The starting design is a 126-residue nanobody (VHH) directed at a type II toxin-antitoxin VapC family toxin from a Candidatus Diapherotrites archaeon.

Target sequence: MTCLESDFLIALMHKDAEAVQKFLNLEKGSLPLCITPITAAELFHGAFKSKNPSELEKVESVLSALGFLYFDFLSAKYCGSIMAFLDKAGHIGDLDTLTGAICARYGETLVTKNIKHFSKIKNLKIETW

Starting binder sequence: EVQLLESGGGLVQAGDSLRLSCAASGRTSYISTTGWFRQAPGKEREFVAAINKRSGNTYYADSVKGRFTISRDNAKNTVYLQMNSLKPEDTAIYYCAAMSVFIPGDPGREENYYYWGQGTQVTVSS

In silico complex, binder last:
């Protein structure tokens, strides 16, 4: 599967030309699109902060179309290993670490513009947009 | 890879009815709204009707209100356009199109539709 990060999904909702082009290319591919619980929580946070019911509806529609990468026991173990490595290599923030750890645990590619942070995670495949 | 296939076009007389179908295949969960557009010879393509897959909300161009009804069968991934009281002015190629759940927009604007069928001809003779 291909995992979508918050920055990409938000850019799509705003019709960012590069994001739209990337999405159309991904949509032609054979791999299903998916999301982490961390990214889902970030989208819901934005929707609830807006206090606009139509924003919540948009987020729910997007999430219903995506595969969901659950944070399981192995995700937690892998995340702990990555956090210990990043103590030496430089922290990237807890939410980014969790997102990257989940994608790496499932072996899925992450679509994001934040290459500087996510490239520090070993065995994480990254595509930018 | 959302694919749309129109059917049900043909030649009819003024006052007749015709039912168009748009069958979606592939990643149909990516569809938010399905719409119909039409293009008469020598004219620009224009909006006809749209229906939101989840809410069932419908949208109509003023020229077809009261005569055309859009409906959906989500189990079959199919949208229907029931066209009653047809006029020669309704003669056009009718295109099915769909919007993405990921890229919201006004259902009356064709630039918001990223999936398109090849079209079906409707000809209304007097």
């Amino acid at each position: 599967m291909t995992c979508l990060e918050s920055d990409f999904l938000i850019a799509l909702m705003h019709k960012d030309a590069e994001a739209v082009q990337k999405f159309l290319n991904l949509e032609k591919g054979s791999l299903p699109l998916c999301i982490t619980p961390i990214t889902a929580a970030e989208l819901f946070h934005g929707a609830f902060k807006s206090k606009n019911p139509s924003e919540l509806e948009k987020v729910e529609s997007v999430l219903s179309a995506l595969g969901f990468l659950y944070f399981d026991f192995l995700s937690a173990k892998y995340c702990g290993s990555i956090m210990a490595f990043l103590d030496k290599a430089g922290h990237i923030g807890d939410l980014d670490t969790l997102t990257g750890a989940i994608c790496a645990r499932y072996g899925e590619t992450l679509v994001t513009k934040n290459i500087k942070h996510f490239s520090k995670i070993k065995n994480l495949k990254i595509e930018t947009w | 890879e959302v694919q749309l296939l129109e059917s049900g076009g043909g030649l009819v007389q003024a006052g007749d009815s015709l039912r168009l179908s748009c069958a979606a295949s592939g990643r149909t969960s990516y569809i938010s709204t399905t719409g119909w557009f039409r293009q008469a010879p020598g004219k620009e393509r224009e909006f006809v009707a749209a229906i939101n897959k989840r809410s069932g909300n419908t949208y109509y161009a003023d020229s077809v209100k009261g005569r055309f009804t859009i409906s959906r069968d989500n189990a079959k991934n199919t949208v229907y356009l029931q066209m009653n009281s047809l006029k020669p002015e309704d003669t056009a190629i009718y295109y099915c199109a769909a919007m993405s759940v990921f890229i919201p927009g006004d259902p009356g604007r064709e630039e918001n539709y990223y999936y398109w069928g090849q079209g079906t001809q409707v000809t209304v003779s007097s």

Residues are numbered sequentially along each chain, without an antibody numbering scheme. All structures and changes in binding described here are predictions, not measurements.

The binder sits on a largely helical surface. Its CDR3 residues Val101 to Pro104 cover a mostly nonpolar patch that includes target Leu9, Leu12, Met13, Val20, Phe23, Val62 and Leu66. Binder Arg27, in CDR1, hydrogen-bonds to the target backbone at Glu27 and the loop from Gly29 to Leu31, while the binder's N-terminus also engages target Glu27. Each variant is made from the running best, initially this design.

## Variant 1

F102L, G105A and Y114R all alter CDR3. Binder Phe102 lies against target Leu9, Phe23, Val62, Ala65 and Leu66, Gly105 grazes target Lys15, and Tyr114 covers target Val20 and Leu24. The binder with these mutations is predicted to underperform the running best by a wide margin. No reliable complex emerges. Shrinking one nonpolar contact and putting a charge at another could both be costly, but their effects cannot be separated.

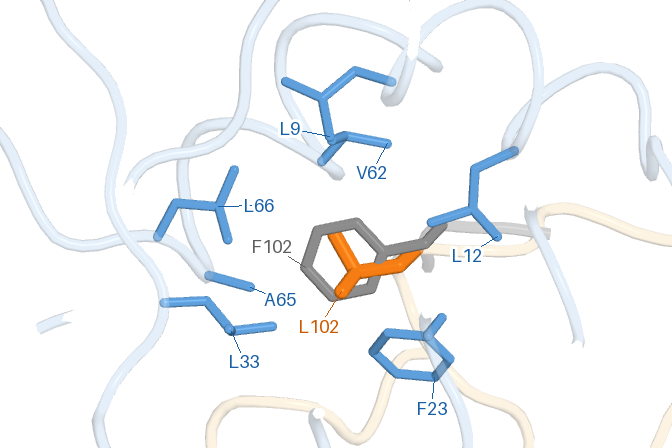
F102L near target Leu9, Phe23, Val62 and Leu66, with the old side chain in gray, the new one in orange and target residues in blue. Each close-up shows one of several predicted models, with close polar atoms joined by dashes; a bond that most other predictions lack is treated as absent in the text.

## Variant 2

Y30M, S100R and N112D span CDR1 and CDR3. Binder Tyr30 contacts target Glu27, Leu33 and Ala65, Ser100 just reaches target Phe23, and Asn112 hydrogen-bonds to target Lys15. The computed binding call is a large loss. The binder's placement becomes uncertain. Losing an aromatic ring and setting arginine beside a nonpolar surface are plausible causes, neither tested alone.

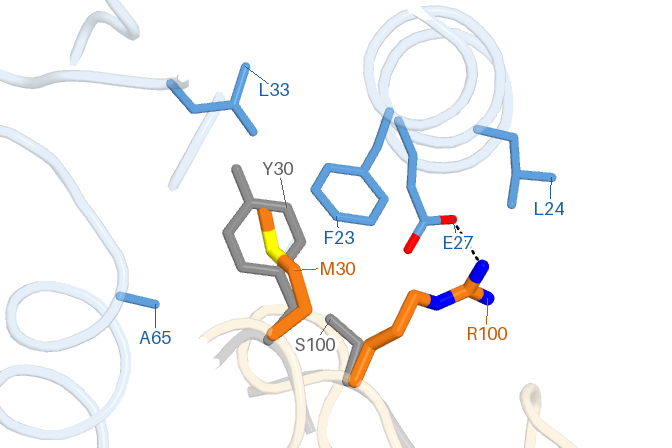
Y30M and S100R with target Phe23, Leu24, Glu27, Leu33 and Ala65.

## Variant 3

F102Y, P104K and Y114W affect binder Phe102 in the nonpolar patch, Pro104 against target Met13 and Lys58, and Tyr114 over target Val20 and Leu24. Against the target, this form is predicted to perform far worse than the running best. It has no dependable docked structure. A buried hydroxyl, the loss of proline's rigidity or the bulk of tryptophan might each contribute.

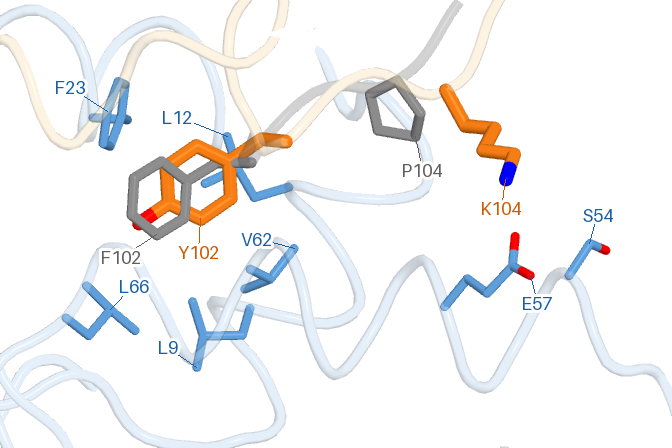
F102Y and P104K with target Leu9, Leu12, Phe23, Ser54, Glu57 and Val62.

## Variant 4

R54H in CDR2 accompanies S100D and I103T. Binder Arg54 and Ser100 lightly brush target Ser61 and Phe23, respectively, while Ile103 rests on target Leu12, Val20 and Phe23. These mutations are expected to lower affinity sharply. The binding mode is unresolved, perhaps because two more polar side chains now face a surface that offers little in return for shedding their water.

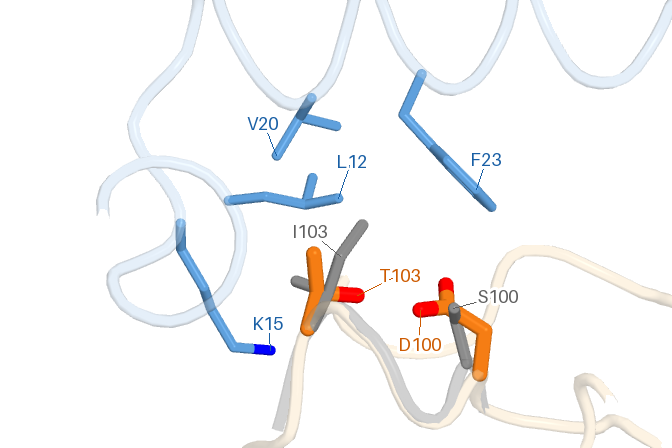
I103T and S100D with target Leu12, Lys15, Val20 and Phe23.

## Variant 5

S100T adds a methyl group to binder Ser100, at the fringe of target Phe23. The binder with S100T is predicted to roughly match the running best, and the mutation is not kept. Thr100 meets Phe23 more fully and binder Tyr30 gains a hydrogen bond to the target Leu33 backbone, but binder Phe102 loses target Ala65. These small changes may cancel.

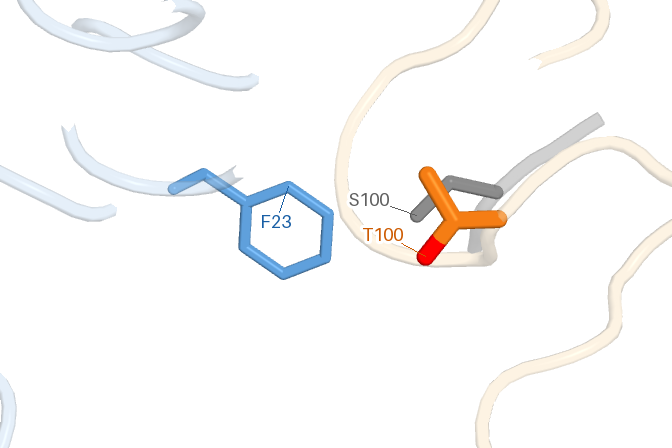
S100T beside target Phe23.

## Variant 6

Y30N, R54H and S100G replace binder Tyr30, which lies across target Glu27, Leu33 and Ala65, and the marginal contacts Arg54 and Ser100. The predicted binding call is a large loss. Asn30 hydrogen-bonds to target Glu27 but gives up the ring's packing, and His54 and Gly100 make no lasting contact. Some hydrogen bonds from binder Glu1, Val2 and Arg27 also disappear. The lost aromatic surface is a likely contributor, though not isolated.

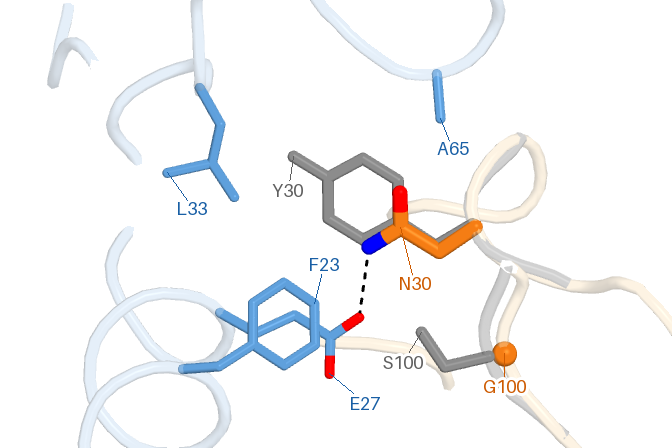
Y30N and S100G with target Phe23, Glu27, Leu33 and Ala65.

## Variant 7

R54K, I103M and R109P change binder Arg54 near target Ser61, Ile103 on target Leu12, Val20 and Phe23, and Arg109, which has no persistent contact. In the model, this form performs on a par with the running best, which is retained. Met103 keeps the isoleucine's partners and adds target Lys15, while Lys54 and Pro109 stay clear. Binder Phe102 gains a backbone hydrogen bond with target Met13, but binder Glu1 and Arg27 lose bonds. Methionine appears to preserve the nonpolar fit.

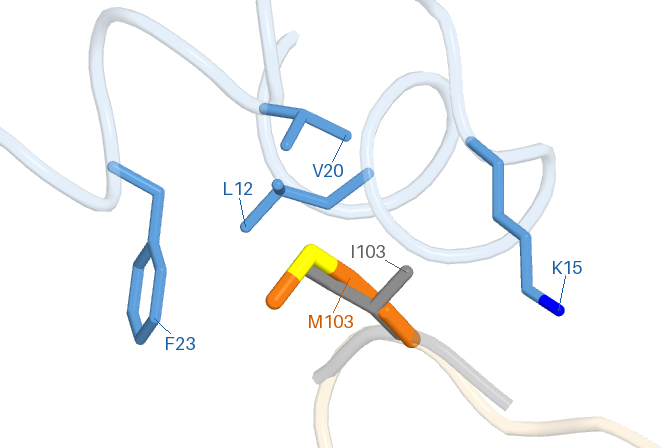
I103M with target Leu12, Lys15, Val20 and Phe23.

## Variant 8

S100F places an aromatic ring where binder Ser100 only skims target Phe23. The mutation is expected to raise affinity for the target, and this variant becomes the running best. Phe100 lies against target Phe23, Leu24 and Glu27, probably filling space that serine and threonine leave open. Binder Tyr30 and Tyr115 gain hydrogen bonds to the target Leu33 backbone and Glu27, respectively, although binder Phe102 loses target Leu9 and binder Arg27 loses its bond to Glu27.

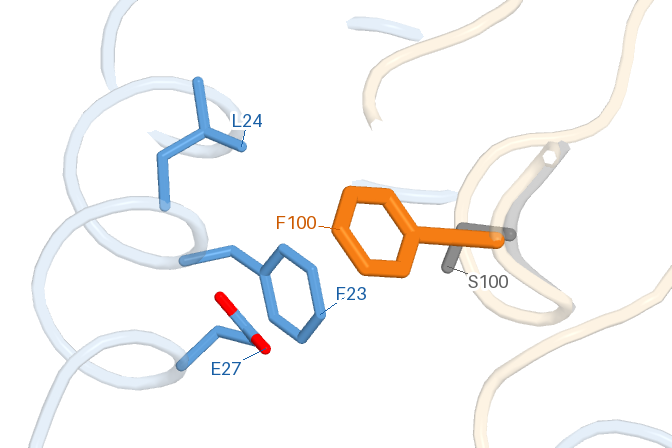
S100F with target Phe23, Leu24 and Glu27.

## Variant 9

F102M replaces binder Phe102, now in contact with target Phe23, Val62, Ala65 and Leu66. The binder with F102M is computed to be about level with the running best, so phenylalanine stays. Met102 retains Phe23 and Leu66, and binder Val101 picks up Ala65. A long, flexible nonpolar side chain can apparently stand in for the ring.

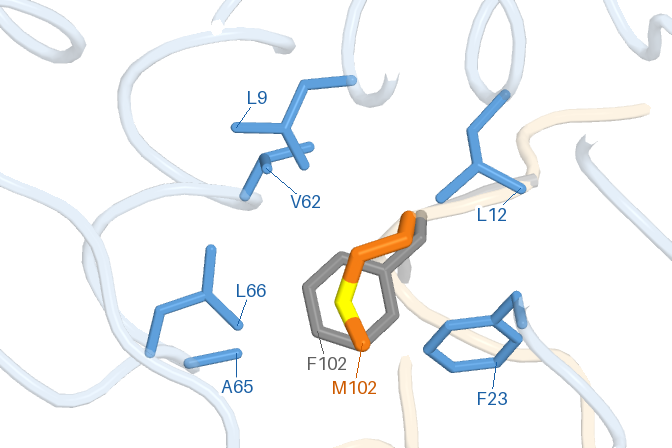
F102M with target Leu9, Leu12, Phe23, Val62, Ala65 and Leu66.

## Variant 10

V101Y enlarges binder Val101, which rests on target Ser61. The computed binding call for V101Y is a loss. Tyr101 reaches target Ala65 as well as Ser61, and binder Arg54 gains a hydrogen bond to target Ser64, but binder Phe100 leaves target Leu24. Extra bulk against this helix may shift the loop, though the contacts alone do not explain the result.

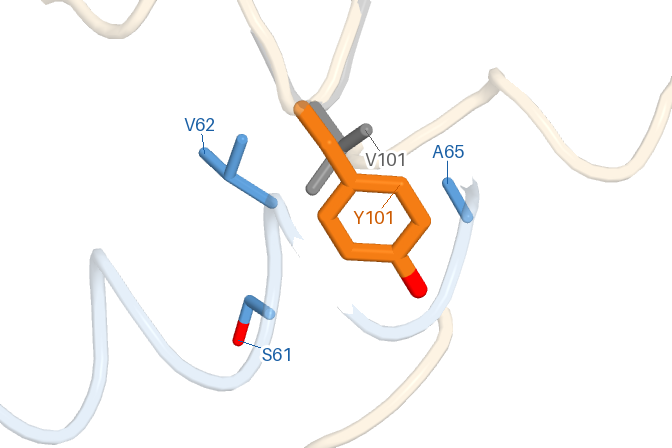
V101Y with target Ser61, Val62 and Ala65.

## Variant 11

Y115G removes the side chain of binder Tyr115, which lies against target Glu27 and hydrogen-bonds to it. The Y115G form is predicted to perform better than the running best and replaces it. Gly115 makes no sustained contact. Binder Arg27 now leans on Glu27 and regains the bond to its backbone, and binder Glu1 trades a bond to Glu27 for contact with target Lys28. Binder Phe100 loses target Leu24. Removing the ring may relieve crowding around Glu27, but the contacts give no decisive explanation.

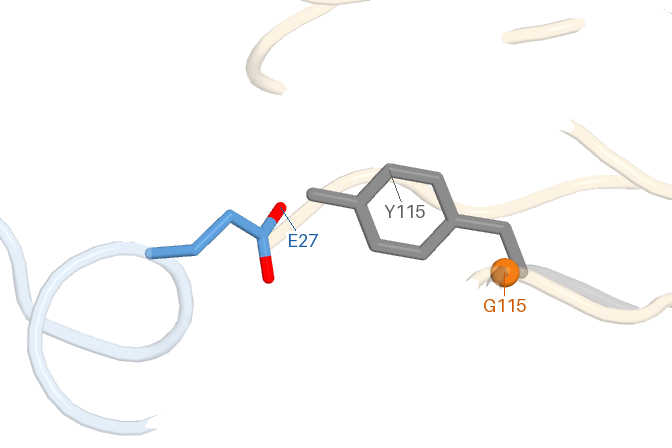
Y115G beside target Glu27.

## Variant 12

Y30F, S32Y and I103M are combined. Binder Tyr30 touches target Glu27 and Leu33 and hydrogen-bonds to the latter's backbone, Ser32 has no stable partner, and Ile103 lies on target Leu12, Val20 and Phe23. The mutations are expected to raise affinity, and all three are carried forward. Phe30 gives up the hydrogen bond but adds target Phe23 and Ala65. Tyr32 hydrogen-bonds to target Glu57 and lies along Glu57 and Ser61, while Met103 adds target Lys15. The broader interface probably helps, although no single mutation can be credited.

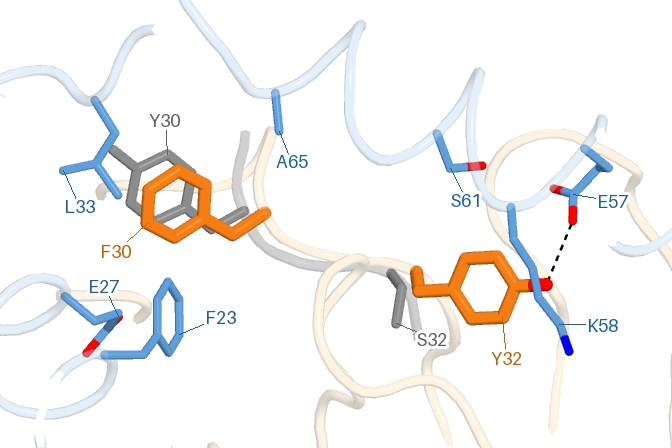
Y30F and S32Y with target Phe23, Glu27, Leu33, Glu57, Ser61 and Ala65.

## Variant 13

Y32F, F100R and V101E alter binder Tyr32 at target Glu57 and Ser61, Phe100 at target Phe23 and Glu27, and Val101 at target Ser61 and Val62. This binder is predicted to fall far short of the running best. It cannot be placed reliably on the target. Removing a hydrogen-bonding hydroxyl while introducing two charges at packed positions probably disrupts the interface.

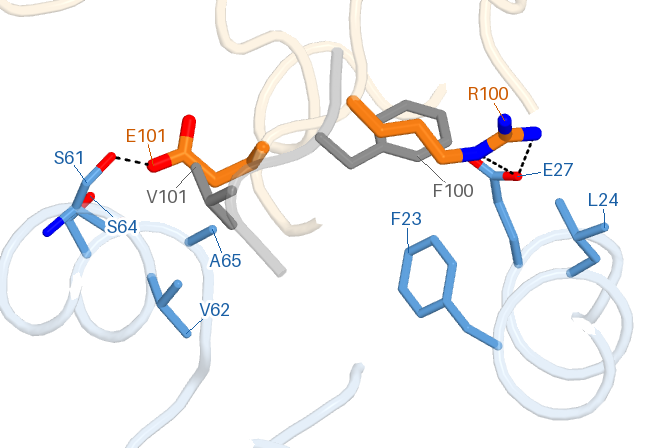
V101E and F100R with target Phe23, Leu24, Glu27, Ser61, Val62 and Ala65.

## Variant 14

V101I adds one carbon to binder Val101, which contacts target Ser61 and Val62. The predicted binding call for V101I is a loss. Ile101 keeps only Ser61. Binder Phe100 regains target Leu24, but binder Tyr32 loses both its hydrogen bond and its packing at target Glu57 and Ser61. Together with V101Y, this suggests that position 101 has little spare room.

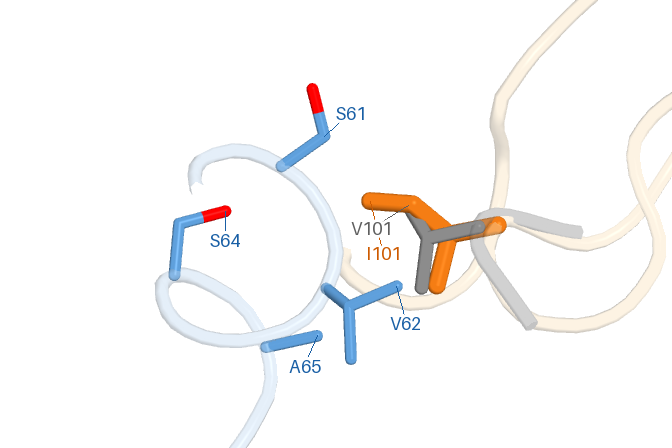
V101I with target Ser61, Val62, Ser64 and Ala65.

## Variant 15

F100L, G105A and Y114L change binder Phe100 on target Phe23 and Glu27, Gly105 near target Lys15, and Tyr114 on target Val20 and Leu24. This form is modelled as performing much worse than the running best. Leu100 retains only Phe23, Leu114 scarcely reaches Leu24, and Ala105 remains marginal. Binder Met103 also loses Val20. The leucines seem too small to replace the rings, though G105A may contribute too.

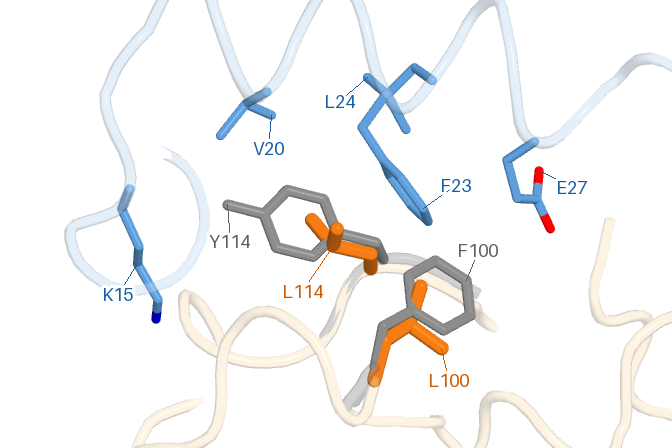
F100L and Y114L with target Lys15, Val20, Phe23, Leu24 and Glu27.

## Variant 16

R54N shortens and neutralizes binder Arg54, which now lies against target Glu60 and Ser61. The mutation is expected to leave affinity essentially intact and is not adopted. Asn54 only grazes Ser61, and other contacts are unchanged, suggesting that this peripheral arginine contributes little.

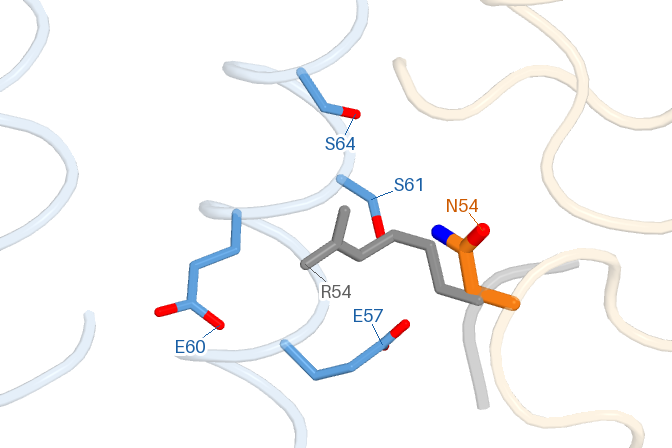
R54N with target Glu57, Glu60, Ser61 and Ser64.

## Variant 17

V101I, P104L and G105V modify CDR3. Binder Val101 contacts target Ser61 and Val62, Pro104 touches target Lys58 and hydrogen-bonds through its backbone to target Lys15, and Gly105 brushes Lys15. This binder is predicted to underperform the running best considerably. Ile101 moves to Val62 and target Ala65, Leu104 keeps only Lys58, and Val105 stays marginal. The backbone bond between binder Phe102 and target Met13 also breaks. V101I is unfavorable alone, and replacing proline and glycine may further distort the loop.

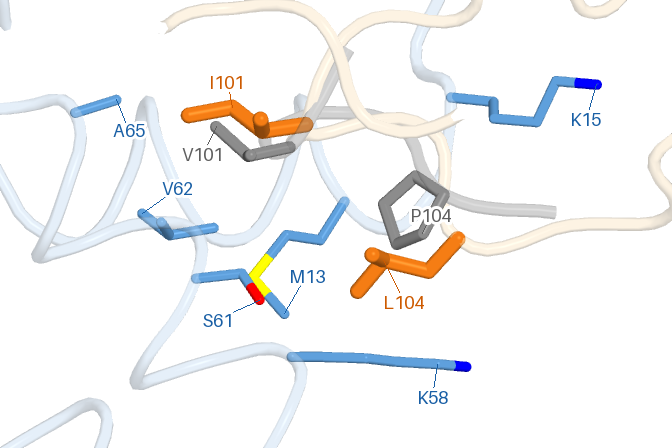
V101I and P104L with target Met13, Lys15, Lys58, Ser61, Val62 and Ala65.

## Variant 18

R27Y accompanies P104E and G105R. Binder Arg27 hydrogen-bonds to the backbone of target Leu26, Glu27, Gly29 and Leu31, Pro104 engages target Lys15 and Lys58, and Gly105 skirts Lys15. The computed binding call is a large loss. Tyr27 bonds to the target backbone at Ser30 and Leu31 and touches target Pro32, leaving the helix end. Glu104 hardly reaches either lysine, Arg105 brings a like charge against Lys15, and binder Tyr32 loses target Glu57. Lost anchoring and charge repulsion may both contribute.

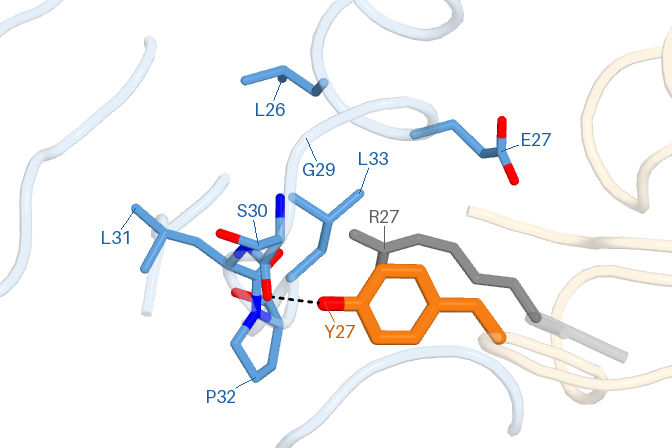
R27Y with target Leu26, Glu27, Gly29, Ser30, Leu31, Pro32 and Leu33.

## Final design and target preferences

The overall best is variant 12, carrying Y30F, S32Y, S100F, I103M and Y115G. It is predicted to bind far better than the starting design, with a confidently modelled interface.

Final binder sequence: EVQLLESGGGLVQAGDSLRLSCAASGRTSFIYTTGWFRQAPGKEREFVAAINKRSGNTYYADSVKGRFTISRDNAKNTVYLQMNSLKPEDTAIYYCAAMFVFMPGDPGREENYYGWGQGTQVTVSS

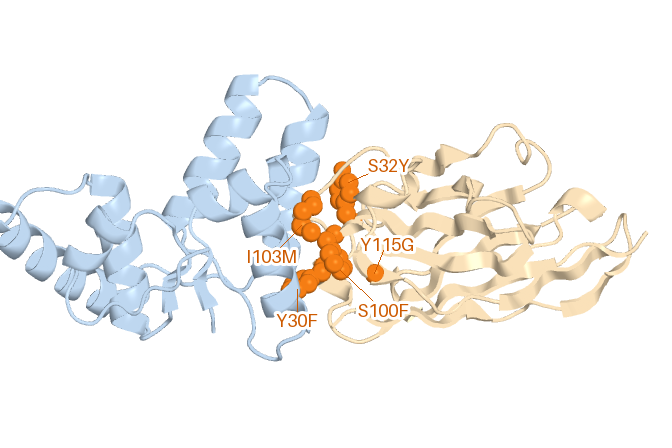
The final complex, with the target in pale blue, the binder in pale orange and side chains that differ from the start as orange spheres.

The predictions favor broad nonpolar coverage around target Phe23, supplied by binder positions 30, 100, 102 and 103. Phenylalanine at 100 is a gain on its own. Position 102 accepts phenylalanine or methionine, and 103 appears to accept isoleucine or methionine. The better designs keep an aromatic ring at 30 and tyrosine at 114, over target Val20 and Leu24. Position 101 favors compact valine over isoleucine or tyrosine.

Around this core, the favored design uses binder Arg27 to bond with the target backbone at the helix end, Tyr32 to reach target Glu57, and Pro104 and Asn112 to engage target Lys15. Binder position 54 tolerates asparagine, and 115 does better as glycine than as tyrosine despite the lost contact.

The predictions argue against extra bulk at 101. They also disfavor charged or small polar replacements for the core's nonpolar residues, and changes to binder Pro104 and Gly105, although these latter cautions rest on combined mutations.